# Supplementary Note: Substitutions in an Antibody Fv Against an Actinomycete AAA Domain-Containing Protein

## The covered surface

The surface covered by the binder was mostly helical. Small aliphatic side chains, chiefly valines and alanines, lay around an exposed tyrosine, with acidic residues nearby and a serine in a loop at one edge. It belonged to an AAA domain-containing protein from Actinomycetes, and the binder was an antibody Fv. Structures and binding outcomes alike were computed, and no experiment stands behind them. Residues are numbered sequentially along each chain, not by an antibody scheme.

Target sequence: MLIVLGGLPGTGKTTLARLLAARIGAVHLRVDTIEQAIVRSGLAQHPVGPVGYVVGYALAEEHLRQGLSVIAESVNPLSVTRDAWRATAVTASASSSTRPGGNRASRWARARQAF

Starting Fv, heavy and light chains: VH: EVQLQESGPSLVKPSQTLSLTCSVTGDSVSSLLRSWIRKFPGNKLEYMGYIESDGDTYYHPSLKSRISITRDTSKNQYYLQLNSVTTEDTATYYCASGRGYVWGAGTTVTVSS VL: DIVLTQSPATLSVTPGDSVSLSCRASQSVVAQFHWYQQKSHESPRLLIKYALLLMSGIPSRFSGSGSGTDFTLSINSVETEDFGMYFCQQALSDPVTFGGGTKLEIK

Structure prediction before any mutation:
Amino acid sequence: MLIVLGGLPGTGKTTLARLLAARIGAVHLRVDTIEQAIVRSGLAQHPVGPVGYVVGYALAEEHLRQGLSVIAESVNPLSVTRDAWRATAVTASASSSTRPGGNRASRWARARQAF
Amino acid sequence: EVQLQESGPSLVKPSQTLSLTCSVTGDSVSSLLRSWIRKFPGNKLEYMGYIESDGDTYYHPSLKSRISITRDTSKNQYYLQLNSVTTEDTATYYCASGRGYVWGAGTTVTVSS
Amino acid sequence: DIVLTQSPATLSVTPGDSVSLSCRASQSVVAQFHWYQQKSHESPRLLIKYALLLMSGIPSRFSGSGSGTDFTLSINSVETEDFGMYFCQQALSDPVTFGGGTKLEIK
Repeated sequence: MLIVLGGLPGTGKTTLARLLAARIGAVHLRVDTIEQAIVRSGLAQHPVGPVGYVVGYALAEEHLRQGLSVIAESVNPLSVTRDAWRATAVTASASSSTRPGGNRASRWARARQAF
Repeated sequence: EVQLQESGPSLVKPSQTLSLTCSVTGDSVSSLLRSWIRKFPGNKLEYMGYIESDGDTYYHPSLKSRISITRDTSKNQYYLQLNSVTTEDTATYYCASGRGYVWGAGTTVTVSS
Repeated sequence: DIVLTQSPATLSVTPGDSVSLSCRASQSVVAQFHWYQQKSHESPRLLIKYALLLMSGIPSRFSGSGSGTDFTLSINSVETEDFGMYFCQQALSDPVTFGGGTKLEIK
């Protein structure tokens, strides 16, 4: 299953993702982490273009095909984030669910039913 | 190795129903999203629709009133049915996994009187 | 629907030349974008996924670049086996759409 967390920085999105990942044993993929690693390596400067998302899509697809659940986190608008990650889940023949970030961590059970 | 193979008629008359079968070997038909894609004369590709692992379907809006995609897990096959065909449905039809990660050999269907 | 415009429609080249094929999307596809090759009498084959990632078994002379709306497939030193049709695809939003194709042919 793919769970997508979108929304602005500072909304508690990362805290929610960590709680969900621990609860369900999911792989937590943060596009920001990938982009920071690229910038800190000296290979590029912000903005790094599509590379963070391309790496994120590829890793999510691989884990979903292995039957693992994935929580994908990025800062793009929720609708764009939903469409992009849903396409990745479709490619991996996996279900997906999208939710806003923030203090709504108790909504995990309903997220599994969002699609 | 996963293989997909289309079968069905090569000639269909206008107003009839086009029915094609995709036979899947090397994998379960329900393990991946299974799609139908067609290529018109002049090299235009159209993604017609798909059936997901859970049985949910998606159809191209222009085909939605006349297309059906179904499967039979016991035969490891999935199917295309296109109703009320016209000469504009003449194309090479491919079954495929996902968005086109694996393609069948293709079968050419001519719609003509 | 997201429209993909491929250019040029045809490239006539000699083996050993390097070429670039262009595909433009009518709106950003956030790297949900793929390249396919179809040789004569064959089915299409996925070359590059997510704009950048070469599929296993594809020669390293192929590469993809671009982002947002503008994408390029490059072939460094074309070989005789590379002649055929090339299609771009967006997979961001349904319906999934393809470009009109670029034919790569021997000069």

In the starting model, the light chain covered target residues Pro50, Val54, Tyr57, Glu61, Asp83, Ala84, Ala87 and Thr88. Light Lys49 formed a salt bridge with Glu61. The heavy chain contributed Leu33 and Arg99, both against target Val90, and the backbone of Leu33 hydrogen-bonded to target Ser93. Each mutant below was built on the running best, which at first was this starting design.

## Light-chain CDR-L1 and CDR-L2 around Tyr57

The first mutant carried light Val30 to Asp in CDR-L1. Val30 had met target Tyr57 through a backbone hydrogen bond. The predicted affinity of this variant, set against the running best, came out behind, and the substitution was dropped. No settled placement was modelled for Asp30, so the contacts offered no explanation; a charge without a secure partner may have been costly.

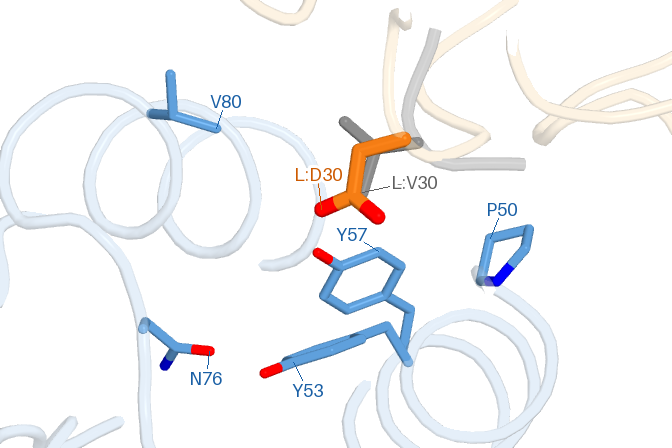
Light Val30 to Asp, with the old side chain in gray, the new one in orange and target residues including Tyr57 and Val80 in blue. Throughout, dashed lines are the polar contacts of just the one model drawn; a bond that most other predictions lack is treated as absent in the text.

The next mutant paired light Tyr50 to His in CDR-L2 with light Ala91 to Phe in CDR-L3. Tyr50 had lain against target Val54 and Tyr57 and hydrogen-bonded to Glu61, while Ala91 only grazed Ala87. On a quick pass, the pair was predicted to hurt binding, and neither change was kept. The new side chains had no reliable modelled position. Histidine's smaller ring may have covered the surface less well, but the two effects could not be separated.

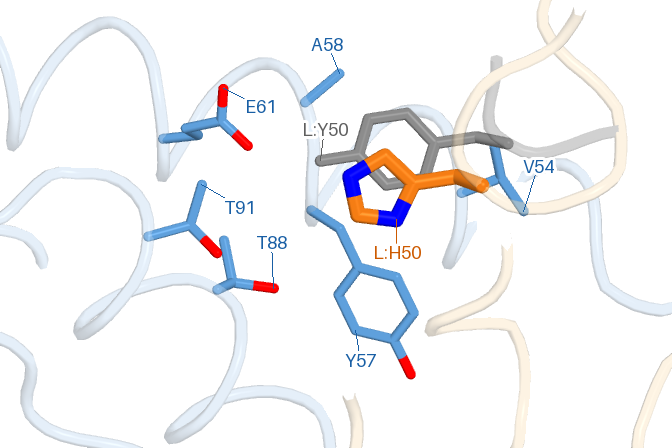
Light Tyr50 to His beside target residues Val54, Tyr57, Ala58 and Glu61.

Position 50 changed again in a mutant with light Tyr50 to Arg and light Ala31 to Val. Ala31, in CDR-L1, had made slight contact with target Pro50, Val54 and Tyr57. In the prediction, these substitutions rendered the binder less sticky toward the target, and the running best stood. Again the contacts were unresolved. Arginine's charge might have suited Glu61, but it could not replace the tyrosine's aromatic ring.

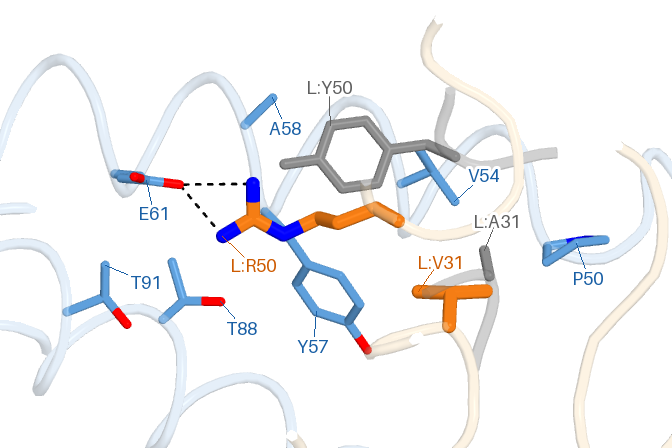
Light Tyr50 to Arg and light Ala31 to Val near target residues Val54, Tyr57 and Glu61.

Light Val30 to Asp then returned, this time with light Gln32 to Leu. Gln32 had touched target Tyr57, Ala84 and Ala87, and its side chain had hydrogen-bonded to Thr88 and to the backbone of Ala84. The sequence containing both substitutions was predicted to bind the target more tightly, and it became the running best. Asp30 now hydrogen-bonded to Tyr57 and lay against Tyr57 and Ala84, while Leu32 kept its neighbors without the polar bonds. The pose shifted, bringing heavy Tyr101 onto Glu61. Leucine probably suited the greasy alanine patch, although its separate contribution was not tested.

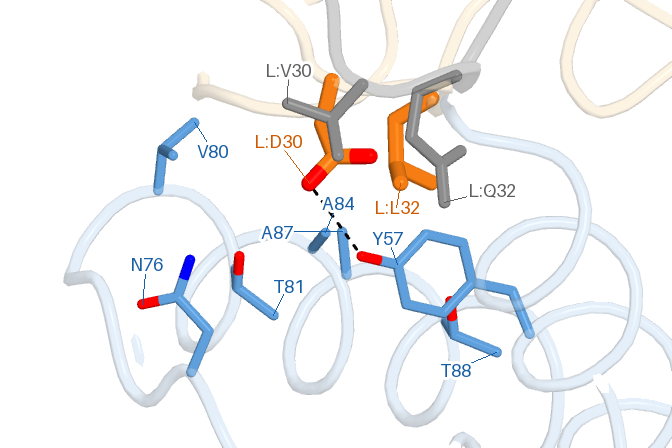
Light Val30 to Asp and light Gln32 to Leu among target residues Tyr57, Thr81, Ala84, Ala87 and Thr88.

## CDR-L3 and heavy-chain CDR-H2

The next mutant changed two CDR-L3 residues, light Leu92 to Thr and light Asp94 to Gly. Leu92 had rested on target Asp83 and Ala84; Asp94 had no steady target contact. The predicted affinity of this variant came out far behind the running best, and both changes were discarded. Neither residue was placed with confidence. The shorter, more polar threonine plausibly gave up hydrophobic cover, though the glycine may have shared the blame.

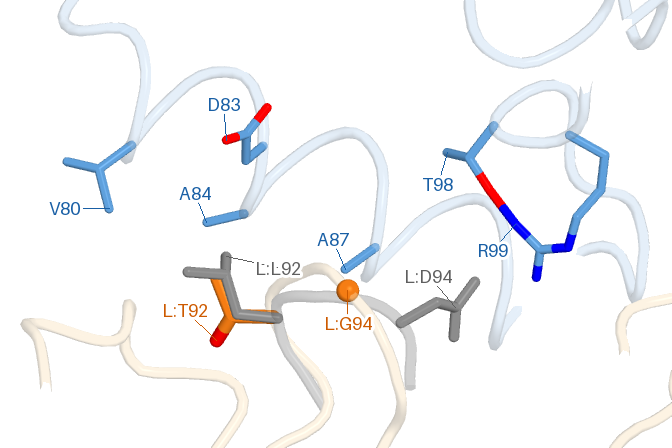
Light Leu92 to Thr and light Asp94 to Gly, laid onto the earlier design's pose, near target residues Asp83 and Ala84.

A cross-chain mutant combined heavy Ser53 to Ile in CDR-H2 with light Asp30 to Tyr. The side chain of Ser53 had hydrogen-bonded to the backbone of target Ser93, and Asp30 had engaged Tyr57 and Ala84. On a quick pass, this pair was predicted to hurt binding badly, so Ser53 and Asp30 stayed. The model gave no dependable contacts. Isoleucine's side chain cannot hydrogen-bond, and tyrosine is much bulkier than aspartate; either could have contributed.

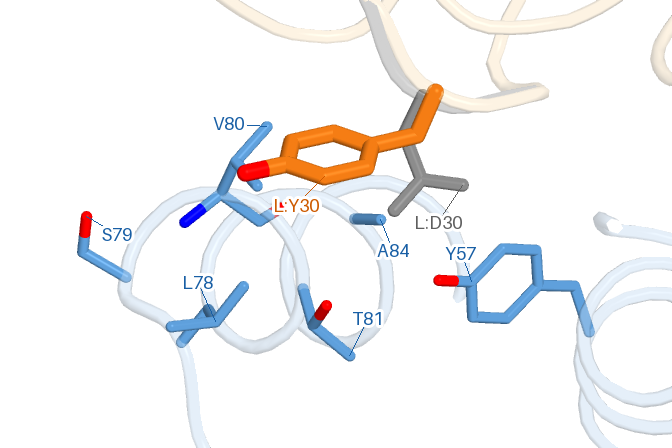
Light Asp30 to Tyr, laid onto the earlier design's pose, with target residues Tyr57, Thr81 and Ala84.

Next came heavy Tyr50 to Gly in CDR-H2 with light Leu52 to Phe in CDR-L2. Heavy Tyr50 had touched target Val90 only lightly, whereas light Leu52 had sat against Val54. Together, in the prediction, they rendered the binder far less sticky toward the target, and neither was retained. The interface was not confidently modelled. Glycine removed a whole side chain and phenylalanine added bulk, but the cause remained unassigned.

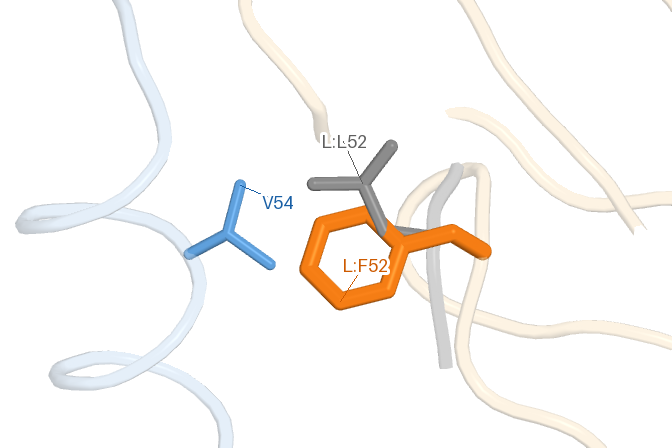
Light Leu52 to Phe beside target residue Val54.

## CDR-H3 and the outer part of CDR-H2

Heavy Tyr101 to Leu was tested alone in CDR-H3. Tyr101 had hydrogen-bonded to target Glu61 and lain against it. The sequence containing leucine was predicted to bind with essentially unchanged tightness, and the running best kept its tyrosine. Leu101 made only faint contact with target Arg65. The tyrosine's contact with Glu61 was therefore probably not decisive in this context.

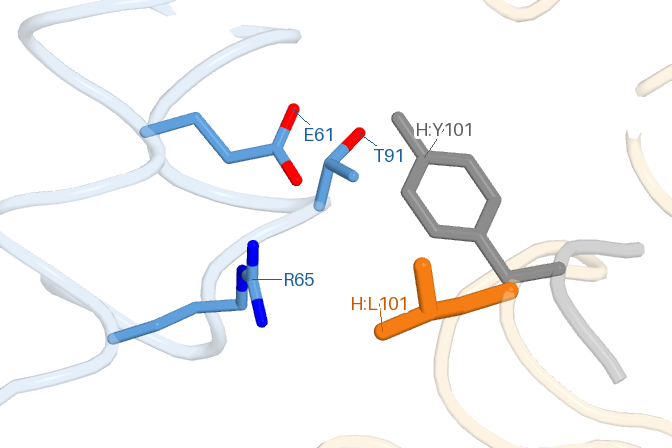
Heavy Tyr101 to Leu near target residues Glu61, Arg65 and Thr91.

Another mutant joined heavy Asp54 to Glu in CDR-H2 to light Leu92 to Arg. Asp54 had no steady target contact, while Leu92 still covered target Asp83 and Ala84. The predicted affinity came out far behind the running best, and both substitutions were rejected. No trustworthy contacts emerged. Arginine's charge might have attracted Asp83, yet it would have sat poorly against Ala84; the modest change at position 54 could not be excluded.

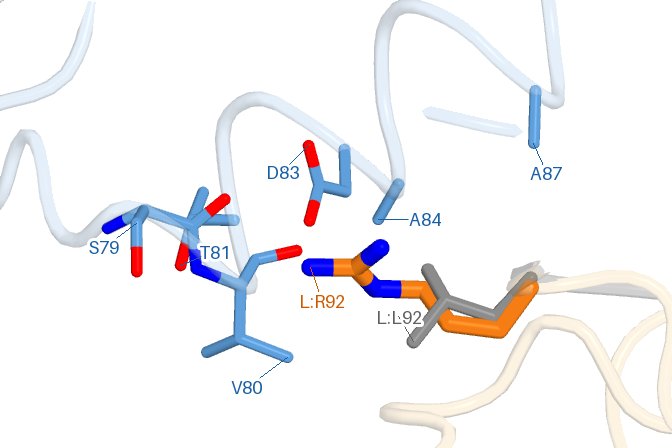
Light Leu92 to Arg, laid onto the earlier design's pose, among target residues Val80, Asp83 and Ala84.

Heavy Thr57 to Trp, also in CDR-H2, was then made alone. Thr57 had no steady contact with the target. On a quick pass, the change seemed binding-neutral in the prediction, and it was not carried forward. Trp57 did reach new ground, lying against target Gly102 and forming a backbone hydrogen bond to Arg107. The added aromatic surface apparently brought little net gain.

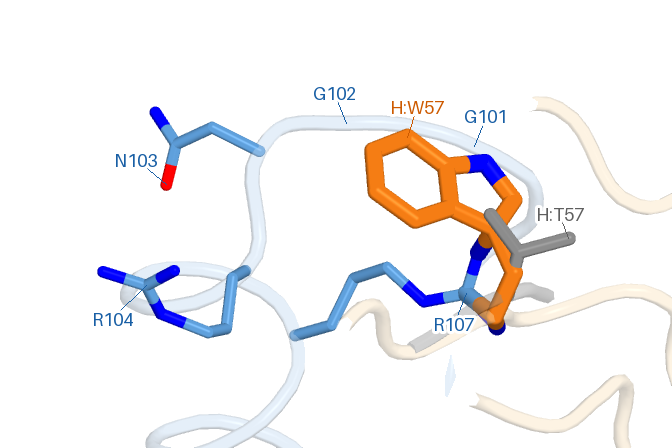
Heavy Thr57 to Trp, with the earlier binder laid onto the new pose, near target residues Gly102 and Arg107.

The same tryptophan was next combined with heavy Tyr50 to Gln. Tyr50 had only brushed target Val90, and Thr57 had again started without a steady contact. In the prediction, the double substitution rendered the binder about as sticky toward the target as before, and the running best stood. Gln50 still brushed Val90, while Trp57 lightly touched target Arg99, Pro100, Gly101 and Gly102. Such slight contacts fit the flat outcome.

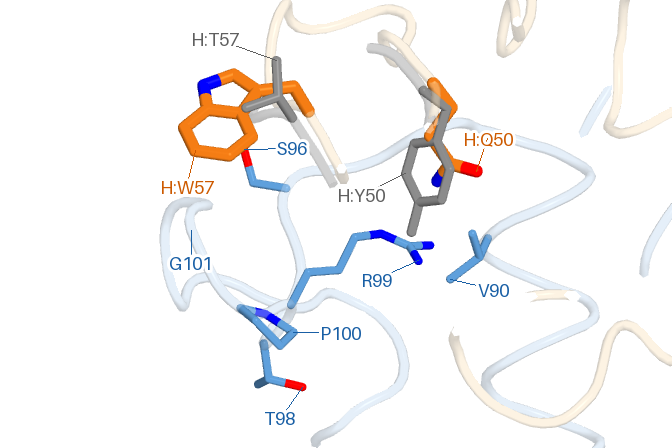
Heavy Tyr50 to Gln and heavy Thr57 to Trp near target residues Val90, Arg99, Pro100 and Gly101.

## CDR-L1 and CDR-L2 with heavy-chain partners

Light Asp30 to Tyr reappeared with heavy Asp56 to Glu in CDR-H2. Asp56 had no steady target contact; Asp30 still held Tyr57 and Ala84. The sequence containing both was predicted to bind the target much more loosely, and it was set aside. The new contacts could not be read. Aspartate to tyrosine again swapped a small charged group for a bulky ring, a plausible but unproven cause.

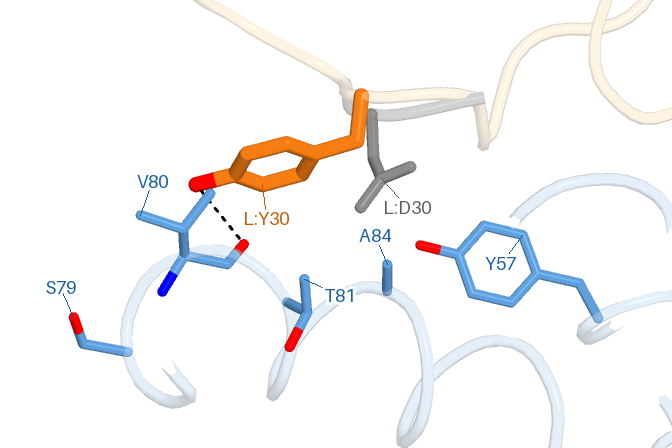
Light Asp30 to Tyr with target residues Tyr57, Thr81 and Ala84.

In the following mutant, heavy Tyr58 to Glu accompanied light Leu52 to Trp. Heavy Tyr58 had made no steady target contact, while light Leu52 had remained against target Val54. The predicted affinity came out far behind the running best, and neither change was adopted. The contacts were left undefined. Tryptophan may have been too large for the space beside Val54, although the new heavy-chain charge was a second possible cause.

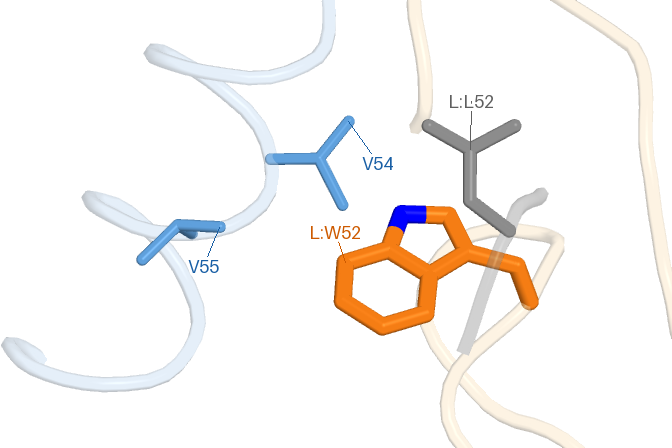
Light Leu52 to Trp near target residues Val54 and Val55.

Light Leu53 to Tyr, in CDR-L2, was a single substitution. Leu53 had also rested on target Val54. On a quick pass, tyrosine seemed to hurt binding severely in the prediction, and leucine was retained. Although no firm pose explained the loss, it could be assigned to this one change. The larger, partly polar ring was probably a poor substitute for a compact aliphatic chain.

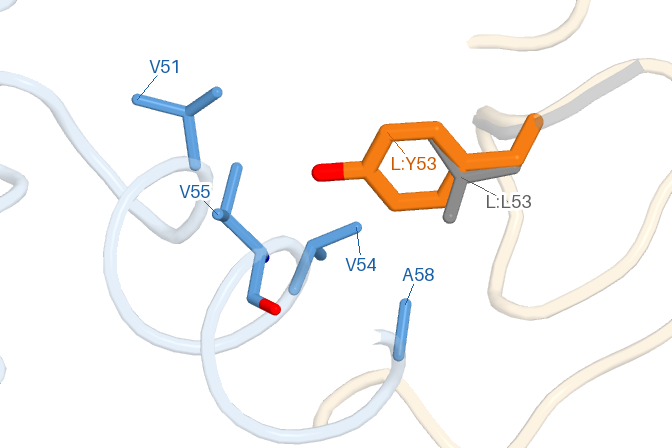
Light Leu53 to Tyr, laid onto the earlier design's pose, near target residues Val51, Val54 and Ala58.

## CDR-H1, CDR-H2 and CDR-L1

Heavy Leu32 to Gly was made alone in CDR-H1. Leu32 had lain against target Arg65. In the prediction, glycine rendered the binder stickier toward the target, and this mutant became the running best. Gly32 itself only grazed Ser93, but heavy Tyr50 now lay against Val90, the backbone of heavy Ser53 hydrogen-bonded to Ser93, and light Leu92 reached Val80. Removing the bulky side chain may have let its neighbors settle closer.

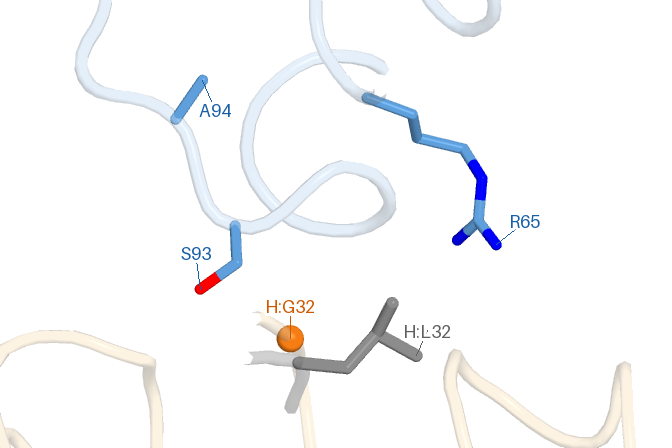
Heavy Leu32 to Gly near target residues Arg65 and Ser93.

The next mutant held heavy Ser30 to Thr in CDR-H1 and heavy Glu52 to Leu in CDR-H2. Ser30 had no steady target contact, and Glu52 had only skimmed Val90 and Ser93. The sequence containing the pair was predicted to bind the target more tightly, and it became the running best. Leu52 now sat against Ser93, heavy Leu33 covered Val90 and Thr91, and light Leu52 gained Val51. Thr30 still touched nothing steadily. Losing a charge beside Val90 may have helped, but the pair was never separated.

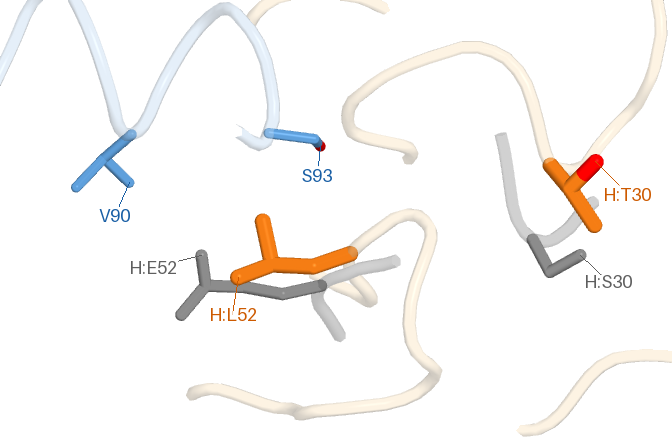
Heavy Ser30 to Thr and heavy Glu52 to Leu near target residues Val90 and Ser93.

Light Leu32 to Phe was then tested alone. Leu32 had covered target Tyr57, Ala84 and Ala87. The predicted affinity of the phenylalanine variant came out far behind the running best, and leucine remained. Its contacts were not reliably modelled, but the single change carried the loss. The larger, rigid ring probably fitted poorly where leucine had been accommodated.

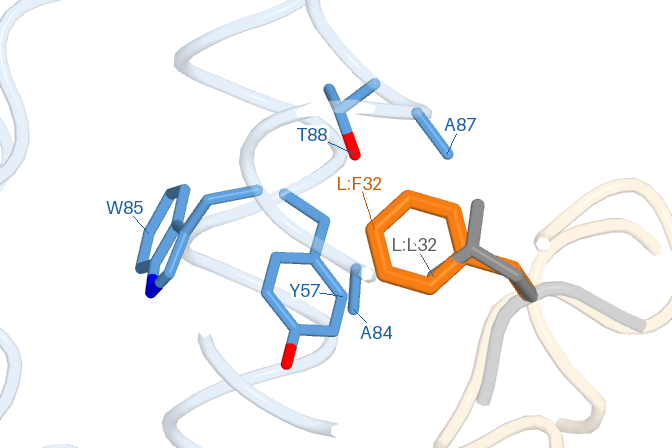
Light Leu32 to Phe, laid onto the earlier design's pose, near target residues Tyr57, Ala84 and Ala87.

## The overall best design

The best design overall was the mutant that added heavy Ser30 to Thr and heavy Glu52 to Leu. It also carried heavy Leu32 to Gly, light Val30 to Asp and light Gln32 to Leu, and was predicted to bind far better than the starting Fv.

Final Fv, heavy and light chains: VH: EVQLQESGPSLVKPSQTLSLTCSVTGDSVTSGLRSWIRKFPGNKLEYMGYILSDGDTYYHPSLKSRISITRDTSKNQYYLQLNSVTTEDTATYYCASGRGYVWGAGTTVTVSS VL: DIVLTQSPATLSVTPGDSVSLSCRASQSVDALFHWYQQKSHESPRLLIKYALLLMSGIPSRFSGSGSGTDFTLSINSVETEDFGMYFCQQALSDPVTFGGGTKLEIK

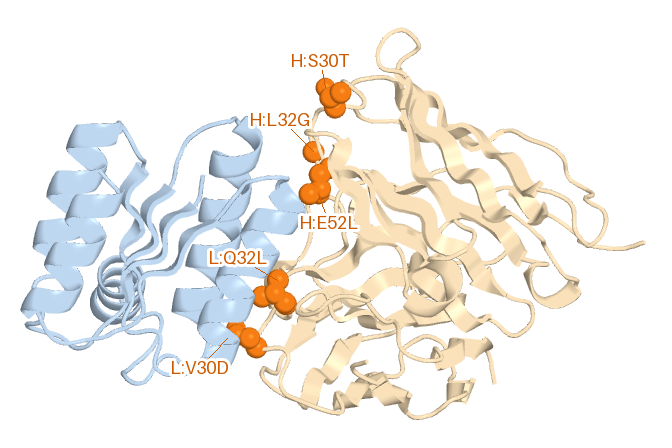
The whole final complex, with the target in pale blue, the binder in pale orange and the side chains that differ from the start as orange spheres.

## What this target wanted from a binder

The predictions favored a light chain that presented compact aliphatic side chains to the helical surface. Leucine at light 32 covered Tyr57, Ala84 and Ala87, and phenylalanine there was strongly disfavored. Leucine at light 53 met Val54, where tyrosine fared equally poorly. Leucines at light 52 and 92 were also favored, but their replacements were always tested with a second change, so that advice is less certain.

Light Tyr50 combined an aromatic face for Val54, Tyr57 and Ala58 with a hydrogen bond to Glu61, and neither histidine nor arginine matched it in the pairs tried. Aspartate at light 30 was favorable beside Leu32 but not beside Gln32, so the two are best treated as a unit.

On the heavy chain, the predictions favored glycine at 32 and, less certainly, leucine at 52, with Leu33 against Val90 and Thr91. Positions 57 and 101 tolerated the changes tried, making them weaker places to seek gains. The main things to avoid were large rings in place of the light-chain leucines and the assumption that a new contact must improve binding.